# Fitting a nanobody to the charged surface of HicA

The site on the bacterial toxin HicA poses a problem of mixed chemistry. Lysine and arginine crowd one strand, a small polar loop lies beside them, and a nearby helix presents both a leucine and an aspartate. A binder has to meet these different groups at once, while compensating for the water it strips from them.

The binder here is a nanobody of 114 residues. All structures and effects described come from computational prediction, and none is confirmed by experiment.

Target sequence: MTSFKPKEVVKILRKLGFTEKRQKGSHLIMYNPNSNITIPVPMHSKDLKKGLLKGIIKDAESTEKEFLKLK

Starting nanobody: QVQLQESGGGLVQAGGSLRLSCAASGSTSGIELMGWYRQAPGKQREFVAISGDGDADYAGSVKGRFTISRDNAKNTVYLQMNSLEPEDTAVYYCNVLTPDDRYWGQGTQVTVSA

Numbering is sequential along each chain and follows no antibody scheme. Each mutant is built on and compared with the template, meaning the best design so far, which is initially the starting nanobody.

## 1. D101Q

Asp101, in the binder's CDR3 loop, forms a salt bridge with target Lys49. Its replacement by neutral glutamine is predicted to leave the stability of the complex about unchanged, and the template stays.

Gln101 only grazes target Leu52, while binder Arg102 gains a hydrogen bond to the backbone of target Pro40. The salt bridge may be worth little, or the new bond may offset its loss.

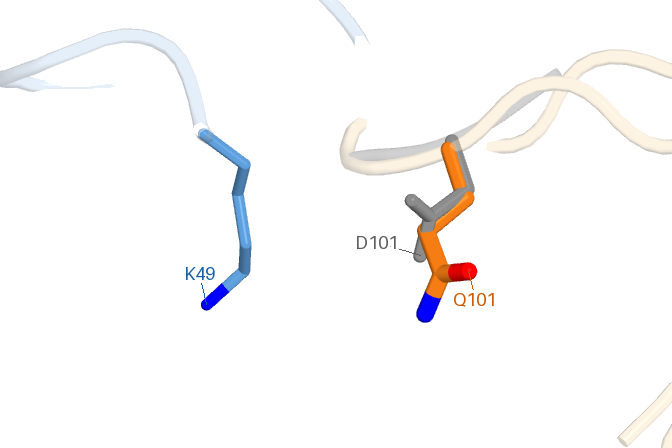
D101Q beside target Lys49, with the old side chain in gray, the new one in orange and the target in blue. Here and below, any dashes link polar atoms that lie close in one sampled model; the text follows the consensus of the predictions, so the two can differ.

## 2. Y58G

This replacement removes a CDR2 tyrosine that just brushes target Lys21. The predicted stability hardly moves, so Tyr58 is retained.

Gly58 has no persistent contact with HicA. The ring probably lies too far toward the rim of the interface to contribute much.

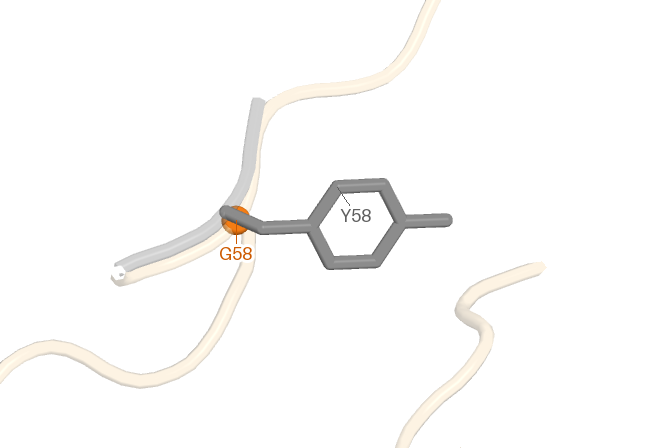
The Y58G site, with no target residue near enough to be drawn.

## 3. D55N

D55N neutralizes a CDR2 aspartate that makes a salt bridge with target Lys24. The mutant is predicted neither to stabilize nor to destabilize the complex appreciably, and is not adopted.

Asn55 still reaches that lysine through a hydrogen bond. A polar contact seems sufficient here, perhaps because binder Asp57 also offers the lysine a negative charge.

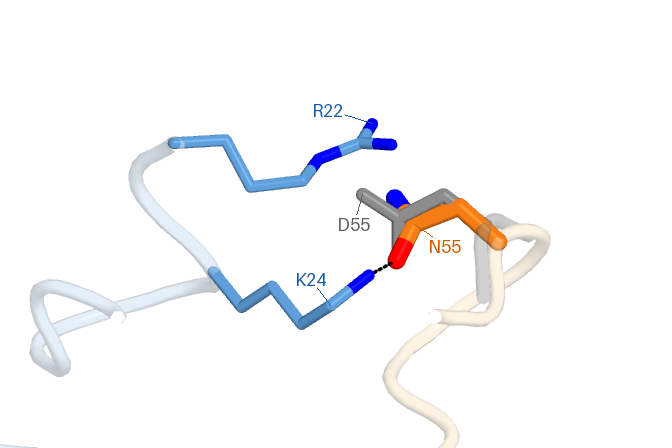
D55N with target Arg22 and Lys24.

## 4. E32F

In CDR1, Glu32 rests against target Ser26 and hydrogen-bonds to its backbone, its side chain and the neighboring His27. Phenylalanine in its place is predicted to destabilize the complex strongly, and the template keeps Glu32.

Phe32 lies against both target residues but makes no hydrogen bonds to them. A rigid, bulky, nonpolar ring is probably a poor match for this polar patch.

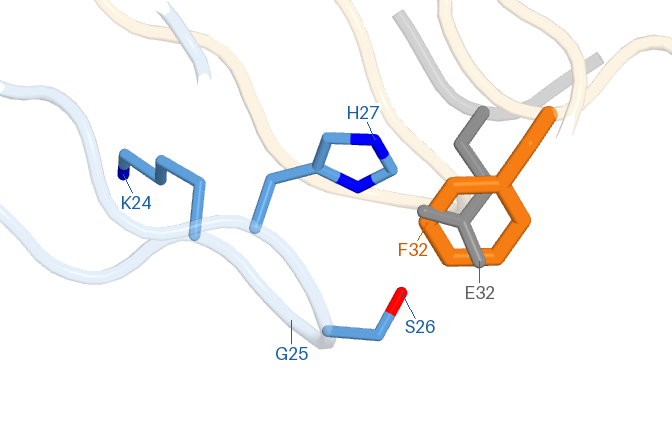
E32F beside target Lys24, Gly25, Ser26 and His27.

## 5. D57Q, T98E and P99S

Asp57 in CDR2 forms salt bridges with target Lys21, Arg22 and Lys24. In CDR3, the Thr98 backbone hydrogen-bonds to target His27, and Pro99 skims target Ser26, His27, Pro42 and His44. Together, the three replacements are predicted to destabilize the complex severely, and none is kept.

The mutant cannot be placed on HicA with confidence, so its contacts are unknown. Lost charge at binder position 57 or a loosened CDR3 could be responsible, but the effects cannot be separated.

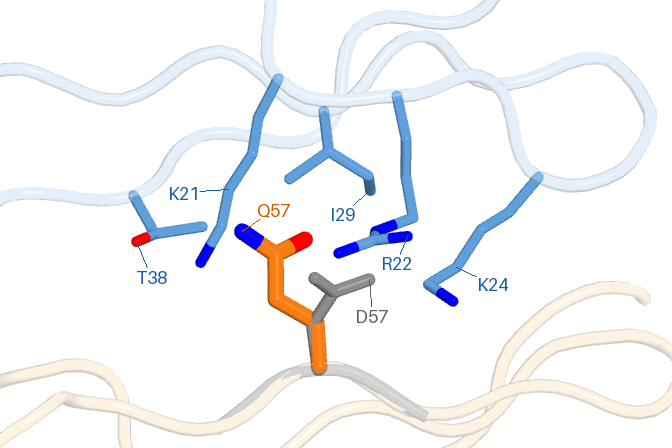
D57Q, with the mutant overlaid on the template's pose, near target Lys21, Arg22, Lys24, Ile29 and Thr38.

## 6. E32K

E32K reverses the charge of the CDR1 glutamate that hydrogen-bonds to target Ser26 and His27. The complex is predicted to be about as stable as before, and the template is unchanged.

Lys32 loses those bonds and simply leans on target His27. Lost hydrogen bonds alone therefore seem unable to explain E32F. A flexible chain with a water-friendly tip may be accommodated where an aromatic ring is not.

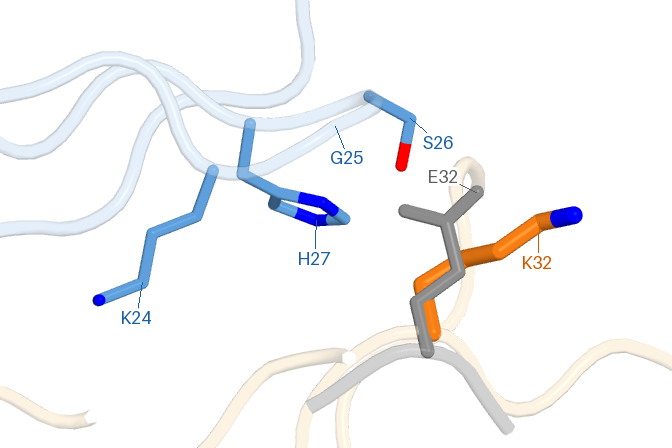
E32K next to the target segment from Lys24 to His27.

## 7. R102F

Arg102 in CDR3 engages the target's helix, lying against Leu52, hydrogen-bonding to the Gly55 backbone and forming a salt bridge with Asp59. A large destabilization of the complex is predicted with phenylalanine, so arginine stays.

Phe102 contacts target Gly51 and Leu52, and binder Glu32 gains packing against target His27. These contacts apparently cannot make up for the polar interactions of the arginine.

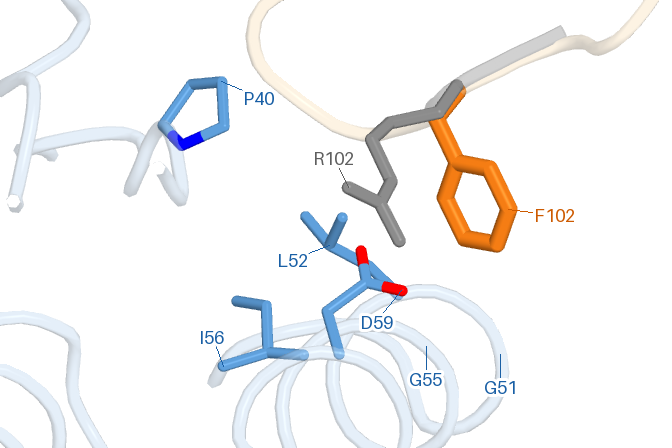
R102F among target Pro40, Gly51, Leu52, Gly55, Ile56 and Asp59.

## 8. L97V, P99S and D101N

All three replacements fall in CDR3. Leu97 sits against target His27 and Pro40, Pro99 makes only glancing contacts, and Asp101 pairs with target Lys49. The combination is predicted to destabilize the complex greatly and is dropped.

Val97 touches target His27 but no longer Pro40, while Ser99 and Asn101 make faint contacts. Binder Glu32 loses its bond to the target Ser26 backbone, although it gains packing on His27. Binder Leu33 now reaches target Pro40, and binder Tyr37 bonds to the target Thr38 backbone. The scattered changes suggest a shifted fit, which cannot be assigned to any one replacement.

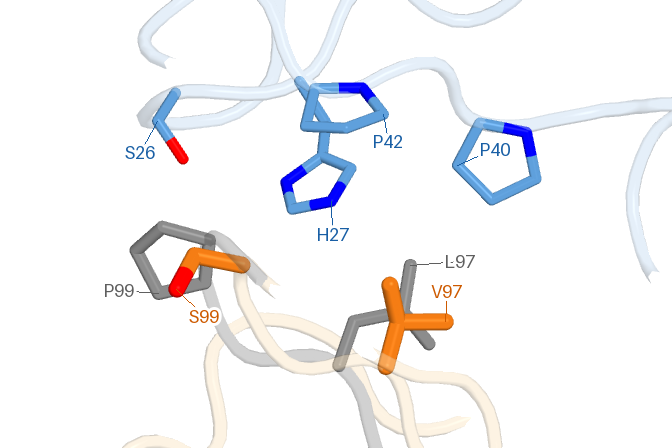
P99S and L97V with target Ser26, His27, Pro40 and Pro42.

## 9. D57N

Asparagine preserves the size of binder Asp57 but removes the charge that faces target Lys21, Arg22 and Lys24. This replacement is predicted to destabilize the complex, and Asp57 is retained.

Asn57 holds only a hydrogen bond to target Lys24, and binder Arg102 gains one to the target Pro40 backbone. Since the side chain's shape changes so little, the lost charge is the likely cause.

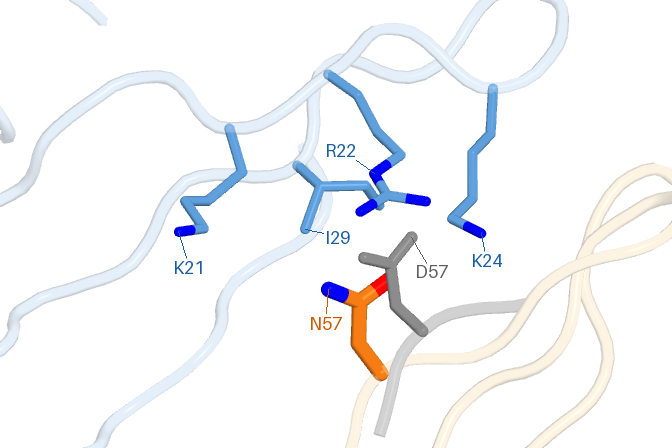
D57N facing target Lys21, Arg22, Lys24 and Ile29.

## 10. D55G

D55G deletes the CDR2 side chain that pairs with target Lys24. Essentially no change in stability is predicted, and the template stands.

Gly55 hydrogen-bonds to the same lysine through its backbone. Together with D55N, this suggests that the aspartate's salt bridge is dispensable.

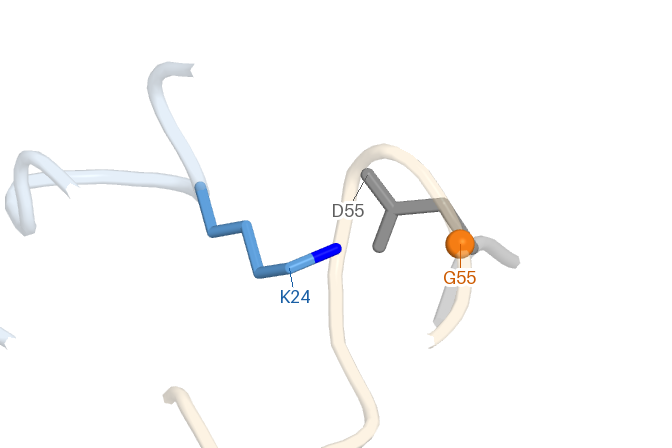
D55G beside target Lys24.

## 11. D55E

Here binder Asp55, the same partner of target Lys24, keeps its charge and grows by a methylene group. The replacement is predicted to stabilize the complex, and this mutant becomes the template.

Glu55 forms a salt bridge with target Arg22 while its backbone hydrogen-bonds to target Lys24. The extra reach probably lets it engage both basic residues, which aspartate, asparagine and glycine do not do.

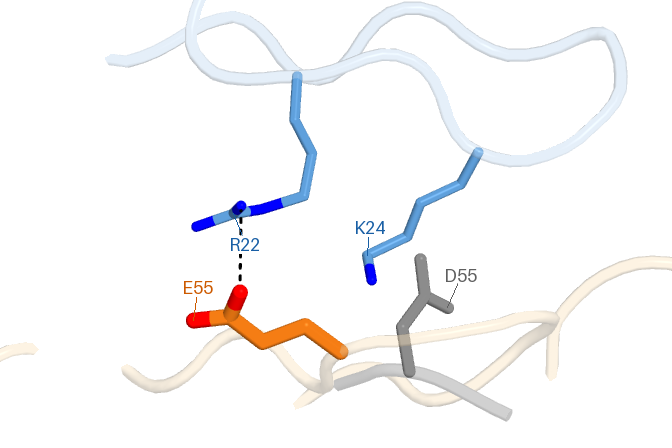
D55E with target Arg22 and Lys24.

## 12. D101E

In the template carrying Glu55, binder Asp101 only brushes target Lys49 and Leu52. Lengthening it to glutamate has no appreciable predicted effect on stability, so Asp101 remains.

Glu101 makes a salt bridge with target Lys49, and binder Arg102 adds a bond to the target Pro40 backbone. These gains bring no evident benefit. As with D101Q, the charge pair seems to matter little, possibly because water competes for it.

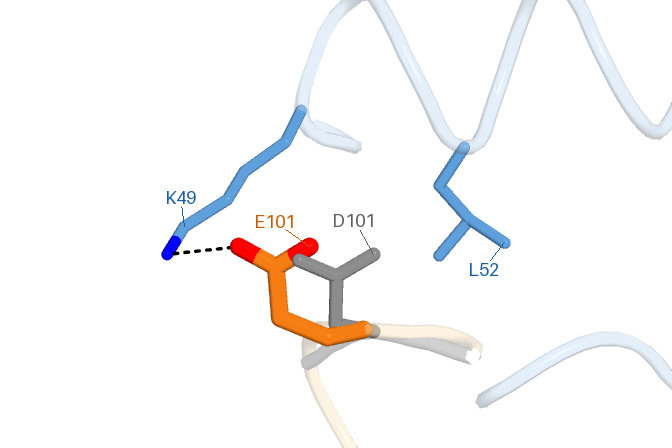
D101E near target Lys49 and Leu52.

## 13. D57N

D57N now comes with Glu55 nearby, in a template where binder Asp57 still bridges target Lys21, Arg22 and Lys24. It is predicted to destabilize the complex strongly and is not carried forward.

Asn57 retains only faint contact with target Arg22 and Ile29. The acid at binder position 55 apparently cannot stand in for one at position 57.

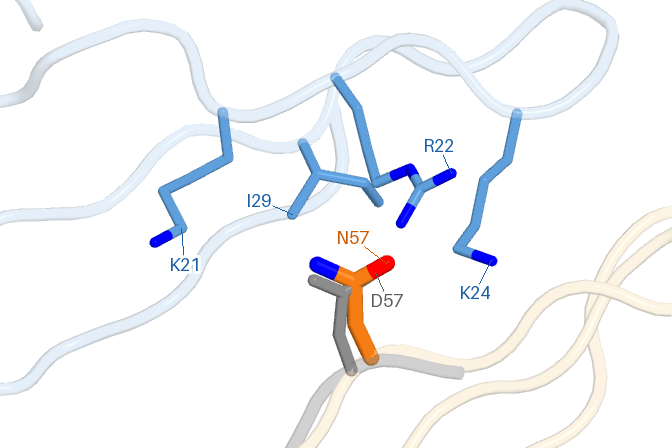
D57N in the Glu55 template, with target Lys21, Arg22, Lys24 and Ile29.

## 14. I50T, D57E and R102K

Ile50 in CDR2 lightly touches target Lys24 and Pro40. Binder Asp57 pairs with the basic strand, and binder Arg102 contacts target Leu52, Gly55 and Asp59. The three replacements, which preserve every charge, are predicted to destabilize the complex by a wide margin, and the template stays.

Thr50 has no lasting contact. Glu57 bridges target Lys21 and Arg22 but no longer Lys24, to which the binder Asp53 backbone now bonds. Lys102 keeps target Leu52 and Asp59 but loses Gly55. Geometry seems to matter beyond charge, though each replacement's share is unknown.

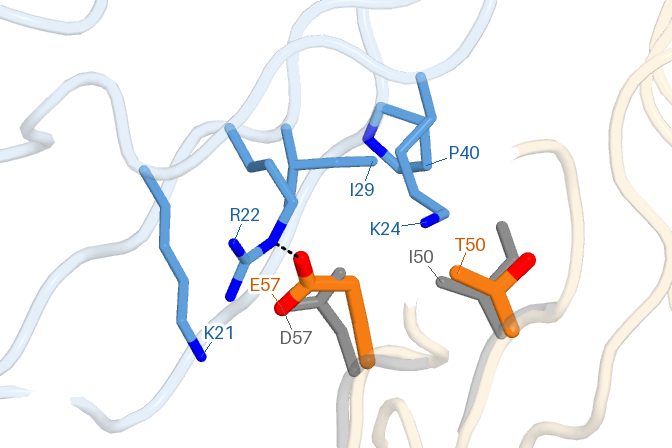
D57E and I50T with target Lys21, Arg22, Lys24, Ile29 and Pro40.

## 15. E32D

E32D shortens the CDR1 acid that hydrogen-bonds to target Ser26 and His27. Aspartate is predicted to stabilize the complex, and it joins Glu55 in the template.

Asp32 preserves the hydrogen bonds and extends its packing from target Ser26 to Gly25 and His27. The shorter chain plausibly lets the two surfaces sit more snugly.

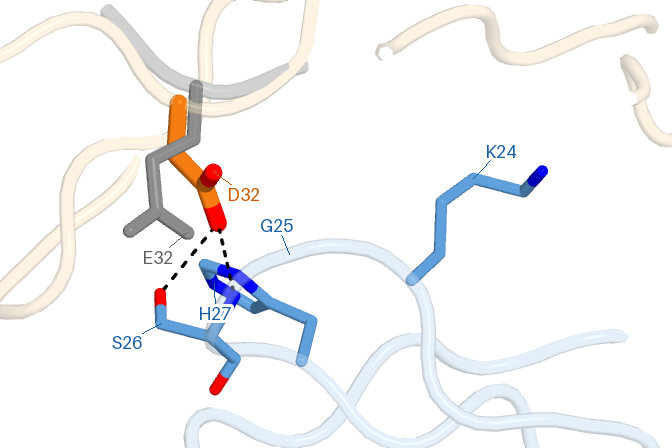
E32D against target Lys24, Gly25, Ser26 and His27.

## 16. G30S, L33A and P99G

In CDR1, Gly30 has no consistent target contact, whereas Leu33 lies against target Lys24 and His27. Pro99 in CDR3 skims the surface around target His27. Replacing all three is predicted to destabilize the complex sharply, so the mutant is set aside.

Neither Ser30 nor Ala33 holds a contact. The Gly99 backbone bonds to target His27 in place of binder Thr98, and binder Asp32 loses target Gly25 and its bond to the Ser26 backbone. New contacts from binder Ile50, Asp53 and Asp100 do not compensate. Lost leucine packing and a more flexible CDR3 are both plausible causes, and neither is isolated.

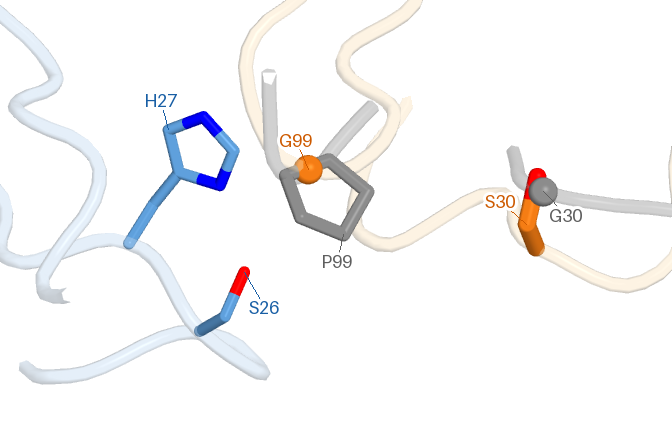
P99G and G30S with target Ser26 and His27.

## 17. D32E, L97Q and D101Y

D32E restores glutamate where binder Asp32 contacts target Gly25, Ser26 and His27. L97Q puts an amide where leucine meets target His27 and Pro40, and D101Y puts a ring where aspartate grazes target Lys49 and Leu52. The set is predicted to stabilize the complex and becomes the template.

Glu32 keeps the hydrogen bonds, Gln97 rests on target Pro40, and Tyr101 lies against target Lys49. Binder Leu33 gains target Pro40, and binder Asp53 contacts target Lys24 and bonds to the Gly25 backbone. Binder Arg102 loses its bond to target Gly55. Broader packing may explain the gain, but no single replacement can be credited, and the earlier preference for Asp32 may depend on its surroundings.

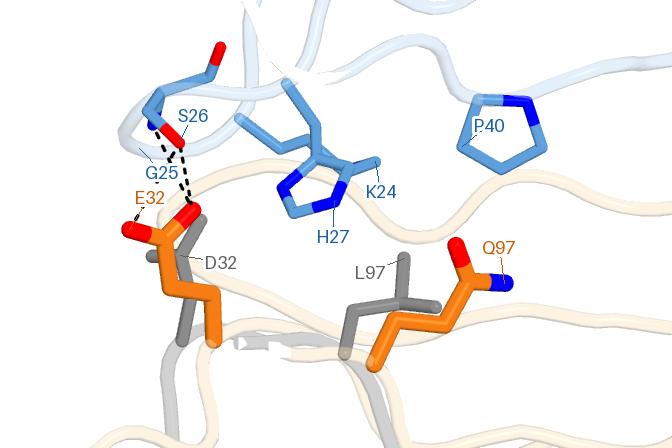
D32E and L97Q with target Lys24 through His27 and Pro40.

## The resulting design

Mutant 17 is the best design overall. It differs from the start by D55E, L97Q and D101Y, and is predicted to form a far more stable complex, with a confidently modelled interface.

Final nanobody: QVQLQESGGGLVQAGGSLRLSCAASGSTSGIELMGWYRQAPGKQREFVAISGDGEADYAGSVKGRFTISRDNAKNTVYLQMNSLEPEDTAVYYCNVQTPDYRYWGQGTQVTVSA

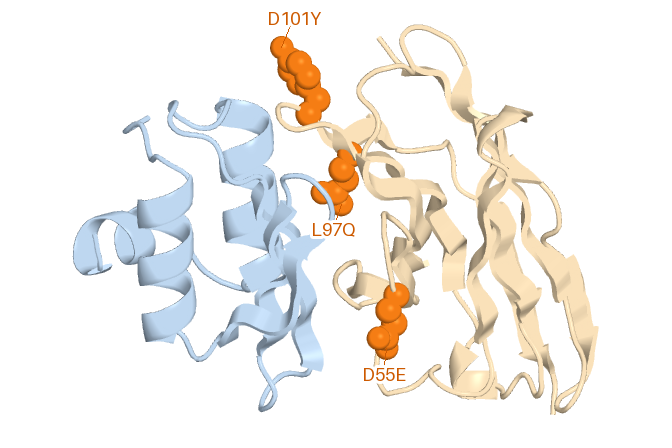
The whole final complex, with HicA in pale blue, the nanobody in pale orange and the side chains changed by D55E, L97Q and D101Y as orange spheres.

## What HicA wants from a binder

The predictions favor acids of the appropriate length opposite the target's basic strand: aspartate at binder position 57 for Lys21, Arg22 and Lys24, and glutamate at position 55 to reach Arg22. They also favor arginine at binder position 102, against target Leu52 and Asp59. Facing target Ser26 and His27, an acid at binder position 32 appears in the best designs, although lysine is tolerated.

Binder Leu33 and Pro99 look worth retaining, and Gln97 with Tyr101 looks worth using, but the evidence for these comes only from combined replacements. The binder's Tyr58 ring and a salt bridge to target Lys49 appear to add little.

The predictions disfavor neutralizing binder Asp57 and placing phenylalanine at position 32 or 102. They also caution against changing several central contacts at once, even when every charge is preserved.